# Side-chain changes in an antibody Fv against a LysR family regulatory protein

The site on this LysR family regulatory protein from Enterobacteriaceae poses a problem of mixed chemistry. Acidic, basic and hydrophobic side chains lie close together across helices, strands and loops, so a binder must cover the nonpolar patches while accommodating their polar neighbours.

Target sequence: MDIRTLRYFVEVVRQQSFTRAAEKLFVTQPTISKMLKNLEDELNCTLLIRDGRKLLLTDTGRVVFERGLAILAEFRQLEAELSDINHLNKGVLRLGIPRWSAC

Starting Fv: VH: QVQLVQSGAEVKKPGASVKVSCKAFGYTSLYYQDHWVRQAPGQGLEWVGWINYRGGYTRYAQKFQGRVTMTRDTSISTAYMELSRLRSDDTAVYYCARREFTTDEASVSWGQGTMVTVSS VL: DIQMTQSPSSVSASVGDRVTIACQASQYINNNLNWYQQRPGKAPQLLIYAISKLQSGVPSRFSGSGSGTDFTLTINSLQPEDFATYYCQQSDSTLLTFGGGTKLEIK

Residues are numbered sequentially along each chain, not by an antibody convention. Structures and outcomes alike come from a model's prediction of the interface rather than from measurement. Each variant is made from, and compared with, the incumbent, meaning the best design so far.

## Heavy-chain G55N

The predicted affinity conferred by heavy-chain G55N trails that of the incumbent, here the starting design. The glycine, in CDR-H2, hydrogen-bonds through its backbone to target T46. With asparagine, the complex cannot be modelled reliably, and glycine stays.

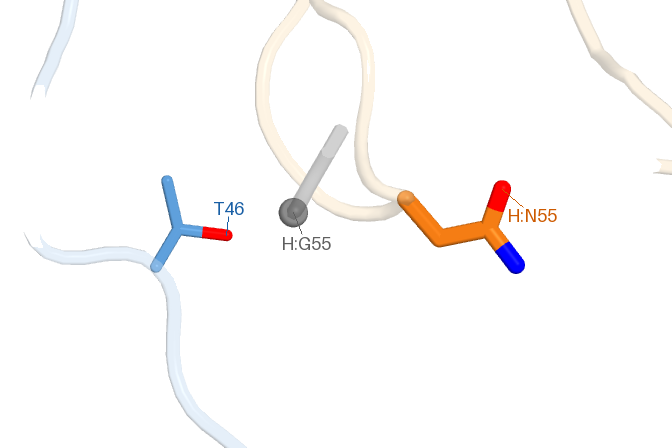
Heavy-chain G55N beside target T46, with the old side chain gray, the new one orange and the target blue. Each close-up shows one of several predicted models, with close polar atoms joined by dashes; the text goes by what most predictions agree on, which may be fewer bonds.

## Heavy-chain G55S

If heavy-chain G55S is made, binding is predicted to be poorer. Even a small serine leaves the binding mode uncertain. Together with the asparagine result, this suggests that the approach to target T46 depends on glycine's size or backbone freedom.

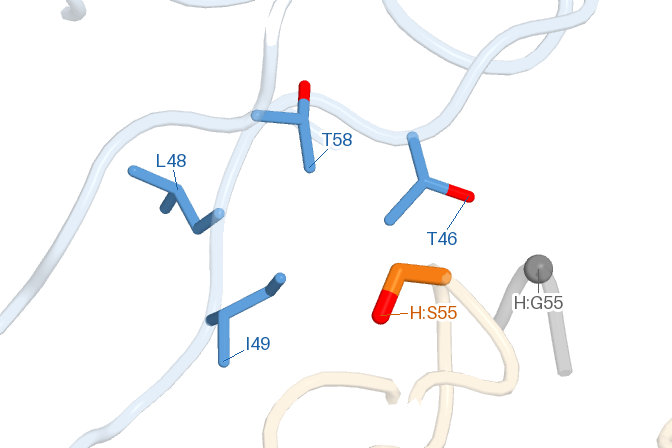
Heavy-chain G55S, superposed on the earlier design's pose, with target T46, L48, I49 and T58.

## Heavy-chain Y57L and E100Y

Once heavy-chain Y57L and E100Y are made, the modelled interaction is undermined. The CDR-H2 tyrosine rests against target T46, I49 and T58, whereas the CDR-H3 glutamate has no consistent partner. Losing the ring may be costly, but the variant has no dependable structure and neither change is isolated.

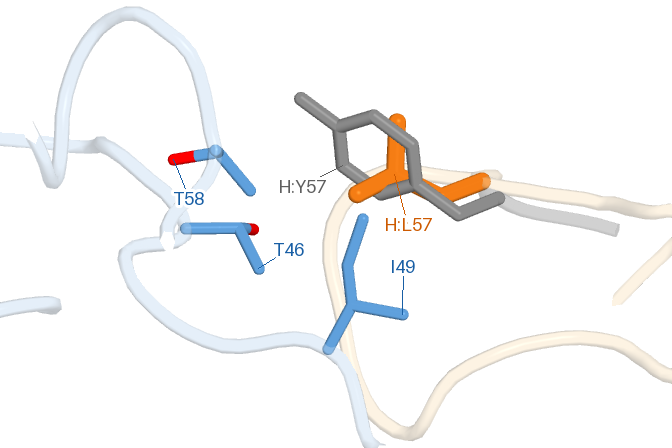
Heavy-chain Y57L with target T46, I49 and T58.

## Heavy-chain G56D

The predicted affinity conferred by heavy-chain G56D exceeds that of the incumbent. Glycine makes no lasting contact here, while aspartate hydrogen-bonds to target T46, plausibly because a carboxylate is a good acceptor for a threonine hydroxyl. Packing against target K34 and K37 also grows, although other CDR-H2 contacts with target T46, L48 and I49 lapse. The change is carried forward.

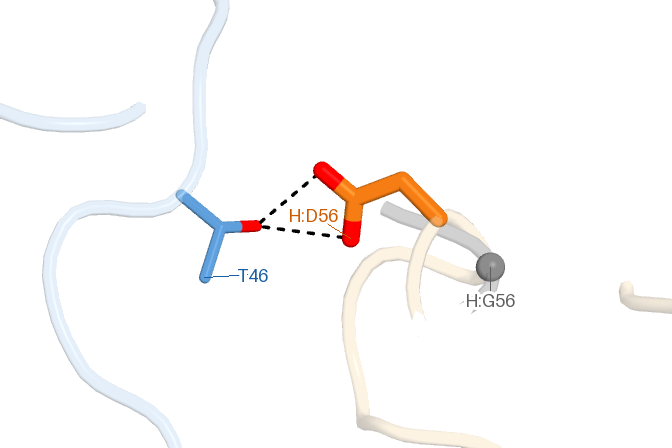
Heavy-chain G56D with target T46.

## Heavy-chain R54N and light-chain N30E

If heavy-chain R54N and light-chain N30E are made, binding is expected to be far poorer. Although close to target K37, the CDR-H2 arginine forms a salt bridge with target D41 and hydrogen-bonds to N44 and T46. Light-chain N30, in CDR-L1, hydrogen-bonds to target R53. No convincing complex emerges; losing the arginine's reach and charge is a plausible cause, but either change could contribute.

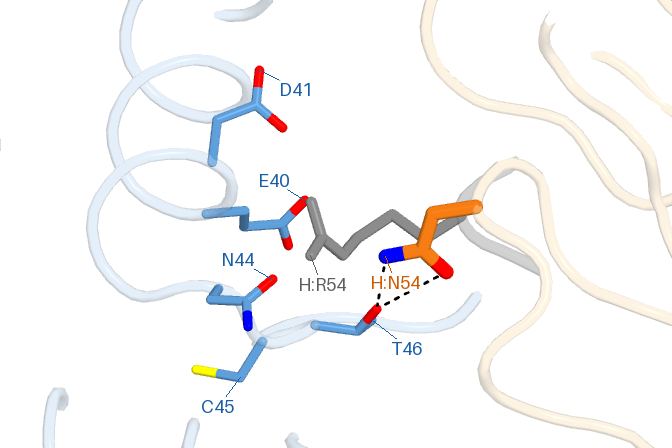
Heavy-chain R54N with target E40, D41, N44, C45 and T46.

## Heavy-chain T103Q

Once heavy-chain T103Q is made, the predicted interaction is severely undermined. This CDR-H3 threonine only grazes target T19 and Q29, so its contacts do not explain why the variant lacks a well-defined pose. Its short, branched side chain may help shape the loop.

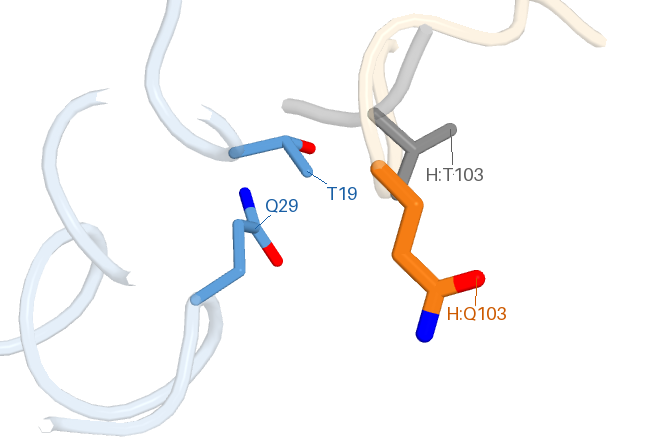
Heavy-chain T103Q with target T19 and Q29.

## Light-chain D92L

The computed affinity conferred by light-chain D92L roughly equals that of the incumbent, which is kept. The CDR-L3 aspartate forms a salt bridge with target R53, whereas leucine makes a backbone hydrogen bond to target S83. Because the Fv now docks differently, the tie says little about leucine in the original arrangement.

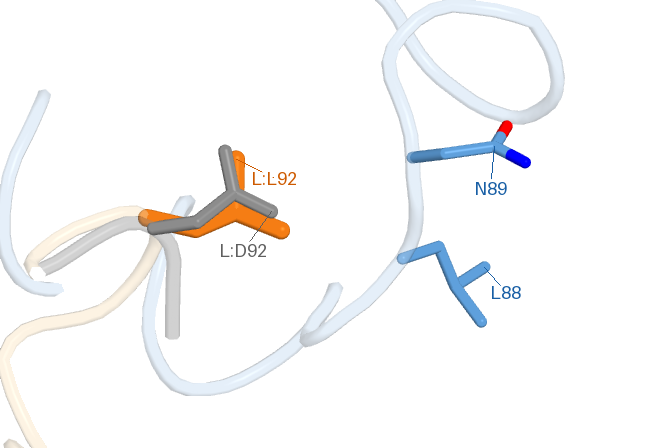
Light-chain D92L, with the old binder superposed on the new pose, beside target L88 and N89.

## Heavy-chain N52S and R54I

If heavy-chain N52S and R54I are made, predicted binding is much poorer. The CDR-H2 asparagine only brushes target T46 and I49, while isoleucine cannot reproduce the arginine's salt bridge or side-chain hydrogen bonds. R54I is therefore the likelier cause, although the changes are paired and the variant's placement is uncertain.

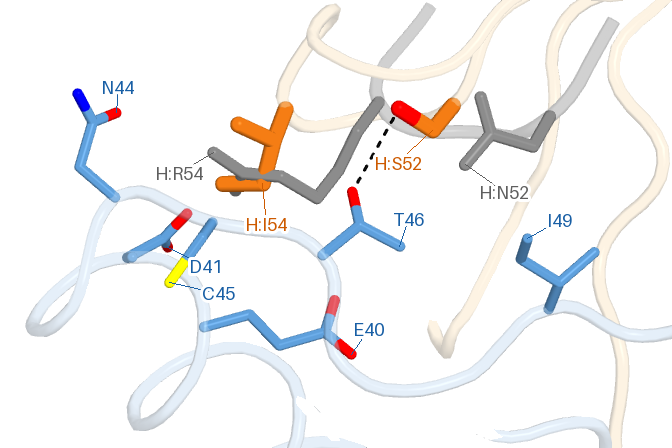
Heavy-chain R54I and N52S with target E40, D41, N44, C45, T46 and I49.

## Heavy-chain S107E

Once heavy-chain S107E is made, the modelled interaction is weakened. Neither residue at this CDR-H3 position consistently touches the target, so the effect appears indirect. Heavy-chain T102 loses its contacts with target T19 and Q29, and light-chain D92 loses its salt bridge with target R53.

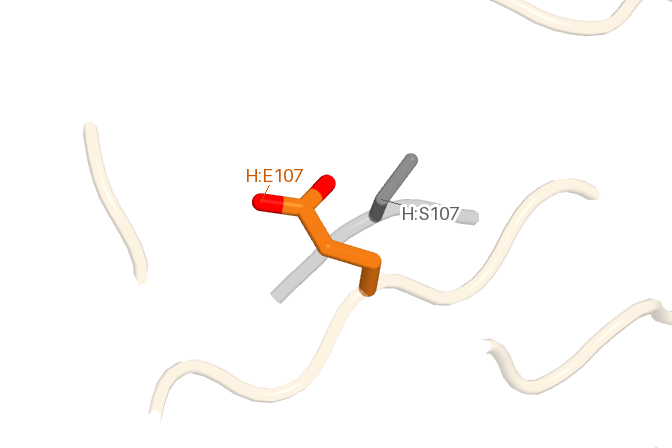
Heavy-chain S107E, with no target residue near enough to be drawn.

## Heavy-chain L30K

The predicted affinity conferred by heavy-chain L30K falls far below that of the incumbent. The CDR-H1 leucine lies against target K34 and K37. Another lysine among these positive charges would probably be repelled, which fits the absence of a reliable model for this complex.

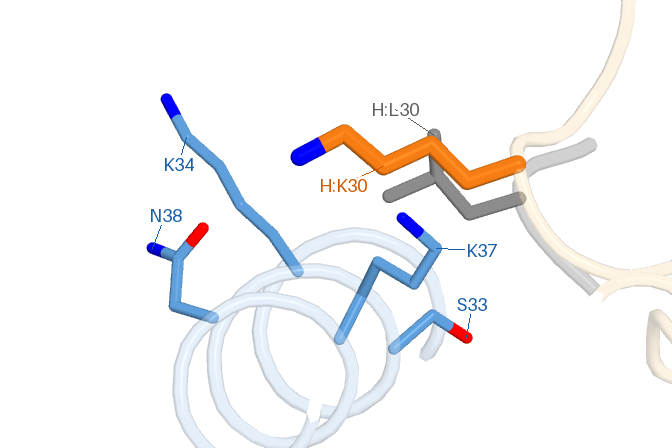
Heavy-chain L30K, superposed on the earlier design's pose, with target S33, K34, K37 and N38.

## Heavy-chain R54H and F101D

If heavy-chain R54H and F101D are made, binding is expected to be far poorer. Histidine is shorter than the arginine that reaches target D41, and usually neutral. In CDR-H3, aspartate replaces a ring nestled against target F18, R50 and L55. Either loss could account for the poorly defined complex.

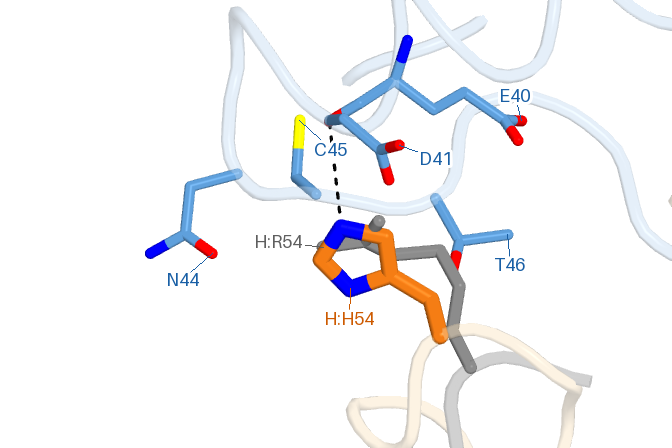
Heavy-chain R54H with target E40, D41, N44, C45 and T46.

## Heavy-chain R99D

Once heavy-chain R99D is made, the predicted interaction is greatly strengthened. The CDR-H3 arginine sits near another positive charge, target R50, with which aspartate instead forms a salt bridge. Turning repulsion into attraction probably drives the gain. Heavy-chain W50 also regains its packing on target I49, while the bridge from light-chain D92 to target R53 disappears. The new incumbent carries heavy-chain G56D and R99D.

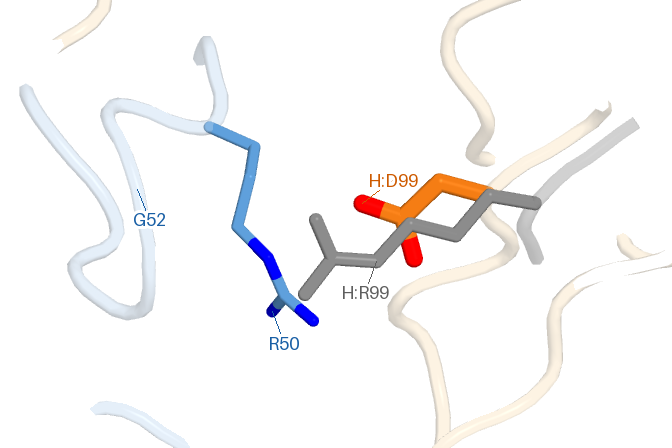
Heavy-chain R99D with target R50 and G52.

## Heavy-chain D56L and D104T

The computed affinity conferred by heavy-chain D56L and D104T trails that of the incumbent by a wide margin. Heavy-chain D56 hydrogen-bonds to target T46, while D104, in CDR-H3, hydrogen-bonds to target S17 and pairs with R20. Removing both carboxylates leaves no trustworthy pose, and their contributions cannot be separated.

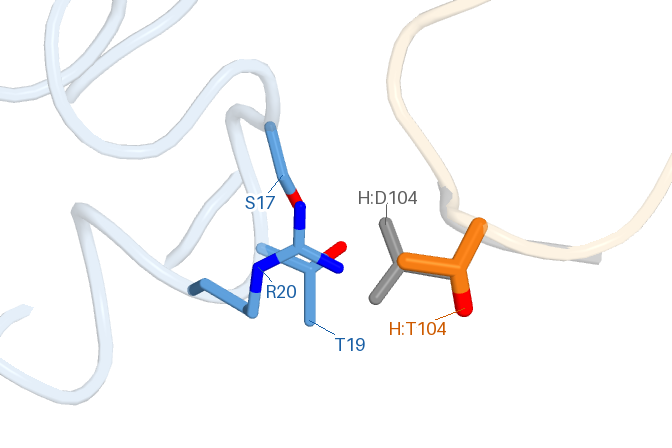
Heavy-chain D104T with target S17, T19 and R20.

## Heavy-chain N52E and F101W

If heavy-chain N52E and F101W are made, binding is predicted to be comparable. Glutamate keeps the hydrogen bond to target T46, and the larger tryptophan reaches target F18, L48 and I49 as well as R50 and L55. Losses elsewhere, including light-chain N32 packing against target R53, may offset this broader coverage. Neither change is retained.

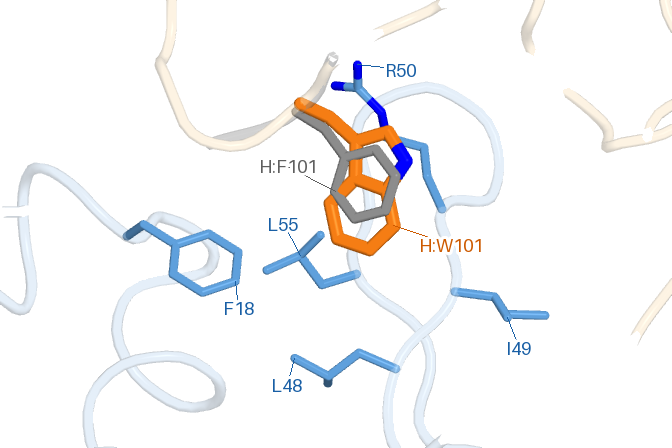
Heavy-chain F101W with target F18, L48, I49, R50 and L55.

## Light-chain S91D and L95P

Once light-chain S91D and L95P are made, the modelled interaction is strengthened, and both CDR-L3 changes join the incumbent. Position 91 keeps its backbone hydrogen bond with target R53 but stops packing against G52, and position 95 has no stable contact before or after. The contacts do not explain the gain. An acid near target R53 or a loop stiffened by proline might help, but neither is tested alone.

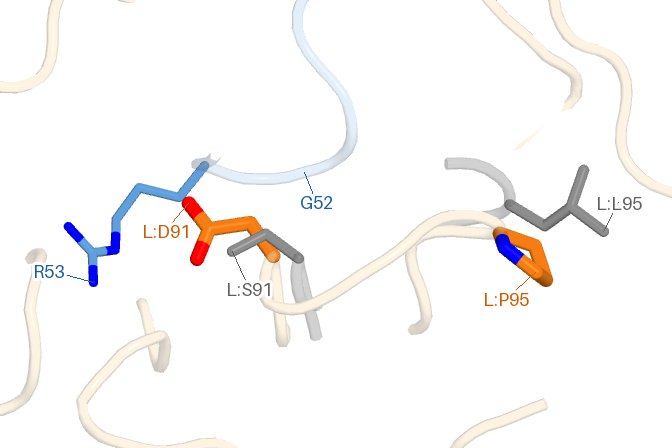
Light-chain S91D and L95P with target G52 and R53.

## Heavy-chain L30T

The predicted affinity conferred by heavy-chain L30T about matches that of the incumbent, so leucine stays. Threonine exchanges packing against target S33, K34 and K37 for a hydrogen bond to S33. Considered alongside L30K, this suggests that the position tolerates polarity but not a long, positive side chain.

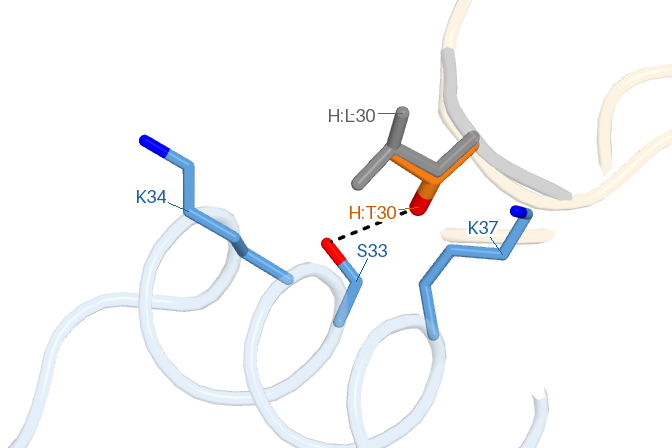
Heavy-chain L30T with target S33, K34 and K37.

## Heavy-chain F101R

If heavy-chain F101R is made, binding is expected to be poorer. Arginine gains a backbone hydrogen bond to target R50, but gives up the ring's packing against F18, R50 and L55 and brings positive charge near target R53. Heavy-chain Y31 also loses hydrogen bonds to the target helix. With the aspartate and tryptophan variants, this points to an aromatic preference.

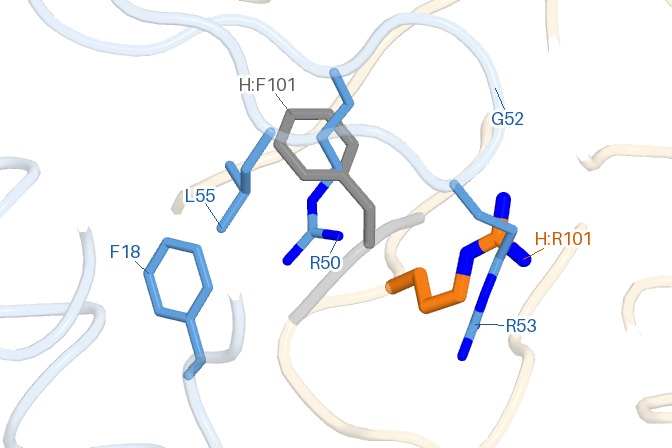
Heavy-chain F101R with target F18, R50, G52, R53 and L55.

## Heavy-chain Y57H and light-chain S93L

Once heavy-chain Y57H and light-chain S93L are made, the predicted interaction is preserved at about the incumbent's level. Histidine still lies against target I49 and T58, though no longer T46, so a smaller ring may suffice. In CDR-L3, leucine loses the serine's marginal contact with target D51 and G52. Neither change is adopted.

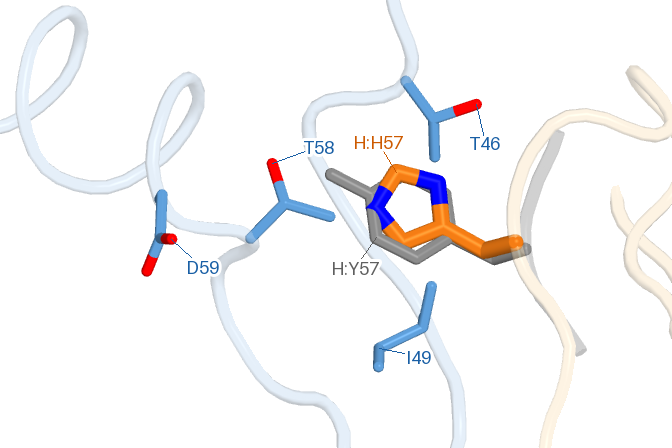
Heavy-chain Y57H with target T46, I49, T58 and D59.

## The best design and what the predictions favor

The best design carries heavy-chain G56D and R99D with light-chain S91D and L95P. Its interface is modelled with confidence, and it is predicted to bind far better than the start.

Final Fv: VH: QVQLVQSGAEVKKPGASVKVSCKAFGYTSLYYQDHWVRQAPGQGLEWVGWINYRGDYTRYAQKFQGRVTMTRDTSISTAYMELSRLRSDDTAVYYCARDEFTTDEASVSWGQGTMVTVSS VL: DIQMTQSPSSVSASVGDRVTIACQASQYINNNLNWYQQRPGKAPQLLIYAISKLQSGVPSRFSGSGSGTDFTLTINSLQPEDFATYYCQQDDSTPLTFGGGTKLEIK

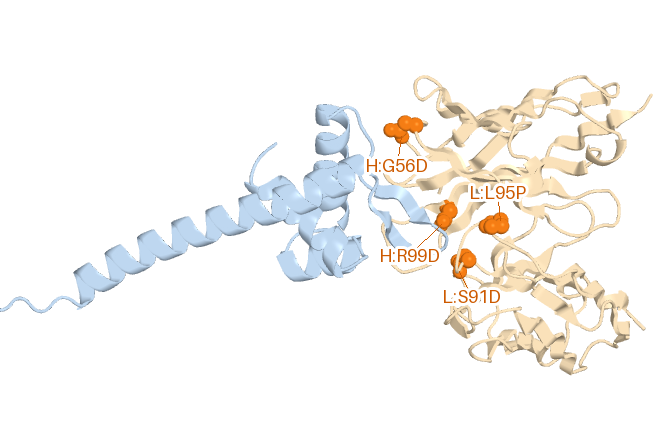
The whole final complex, with the target pale blue, the binder pale orange and side chains that differ from the start as orange spheres.

The predictions favor charges matched to their local surroundings, most clearly an aspartate at heavy-chain 99 facing target R50. Paired changes also support keeping heavy-chain R54 opposite target D41 and heavy-chain D104 opposite target R20. Beside target T46, the preferred arrangement is glycine at heavy-chain 55 followed by a hydrogen-bonding aspartate at 56.

Aromatic residues supply much of the modelled packing. A ring appears to suit heavy-chain 101, against target F18, R50 and L55, and heavy-chain 57, against target I49 and T58. Heavy-chain Y31, W50 and Y53 also line the interface but are not varied. In the light chain, D91 and P95 are favored as a pair.

The predictions disfavor positive side chains at heavy-chain 30, 99 and 101, all near basic target residues, and the neutral leucine or threonine serves at 30. They also disfavor glutamine at heavy-chain 103 and glutamate at 107, positions that matter despite having little or no direct contact with the target.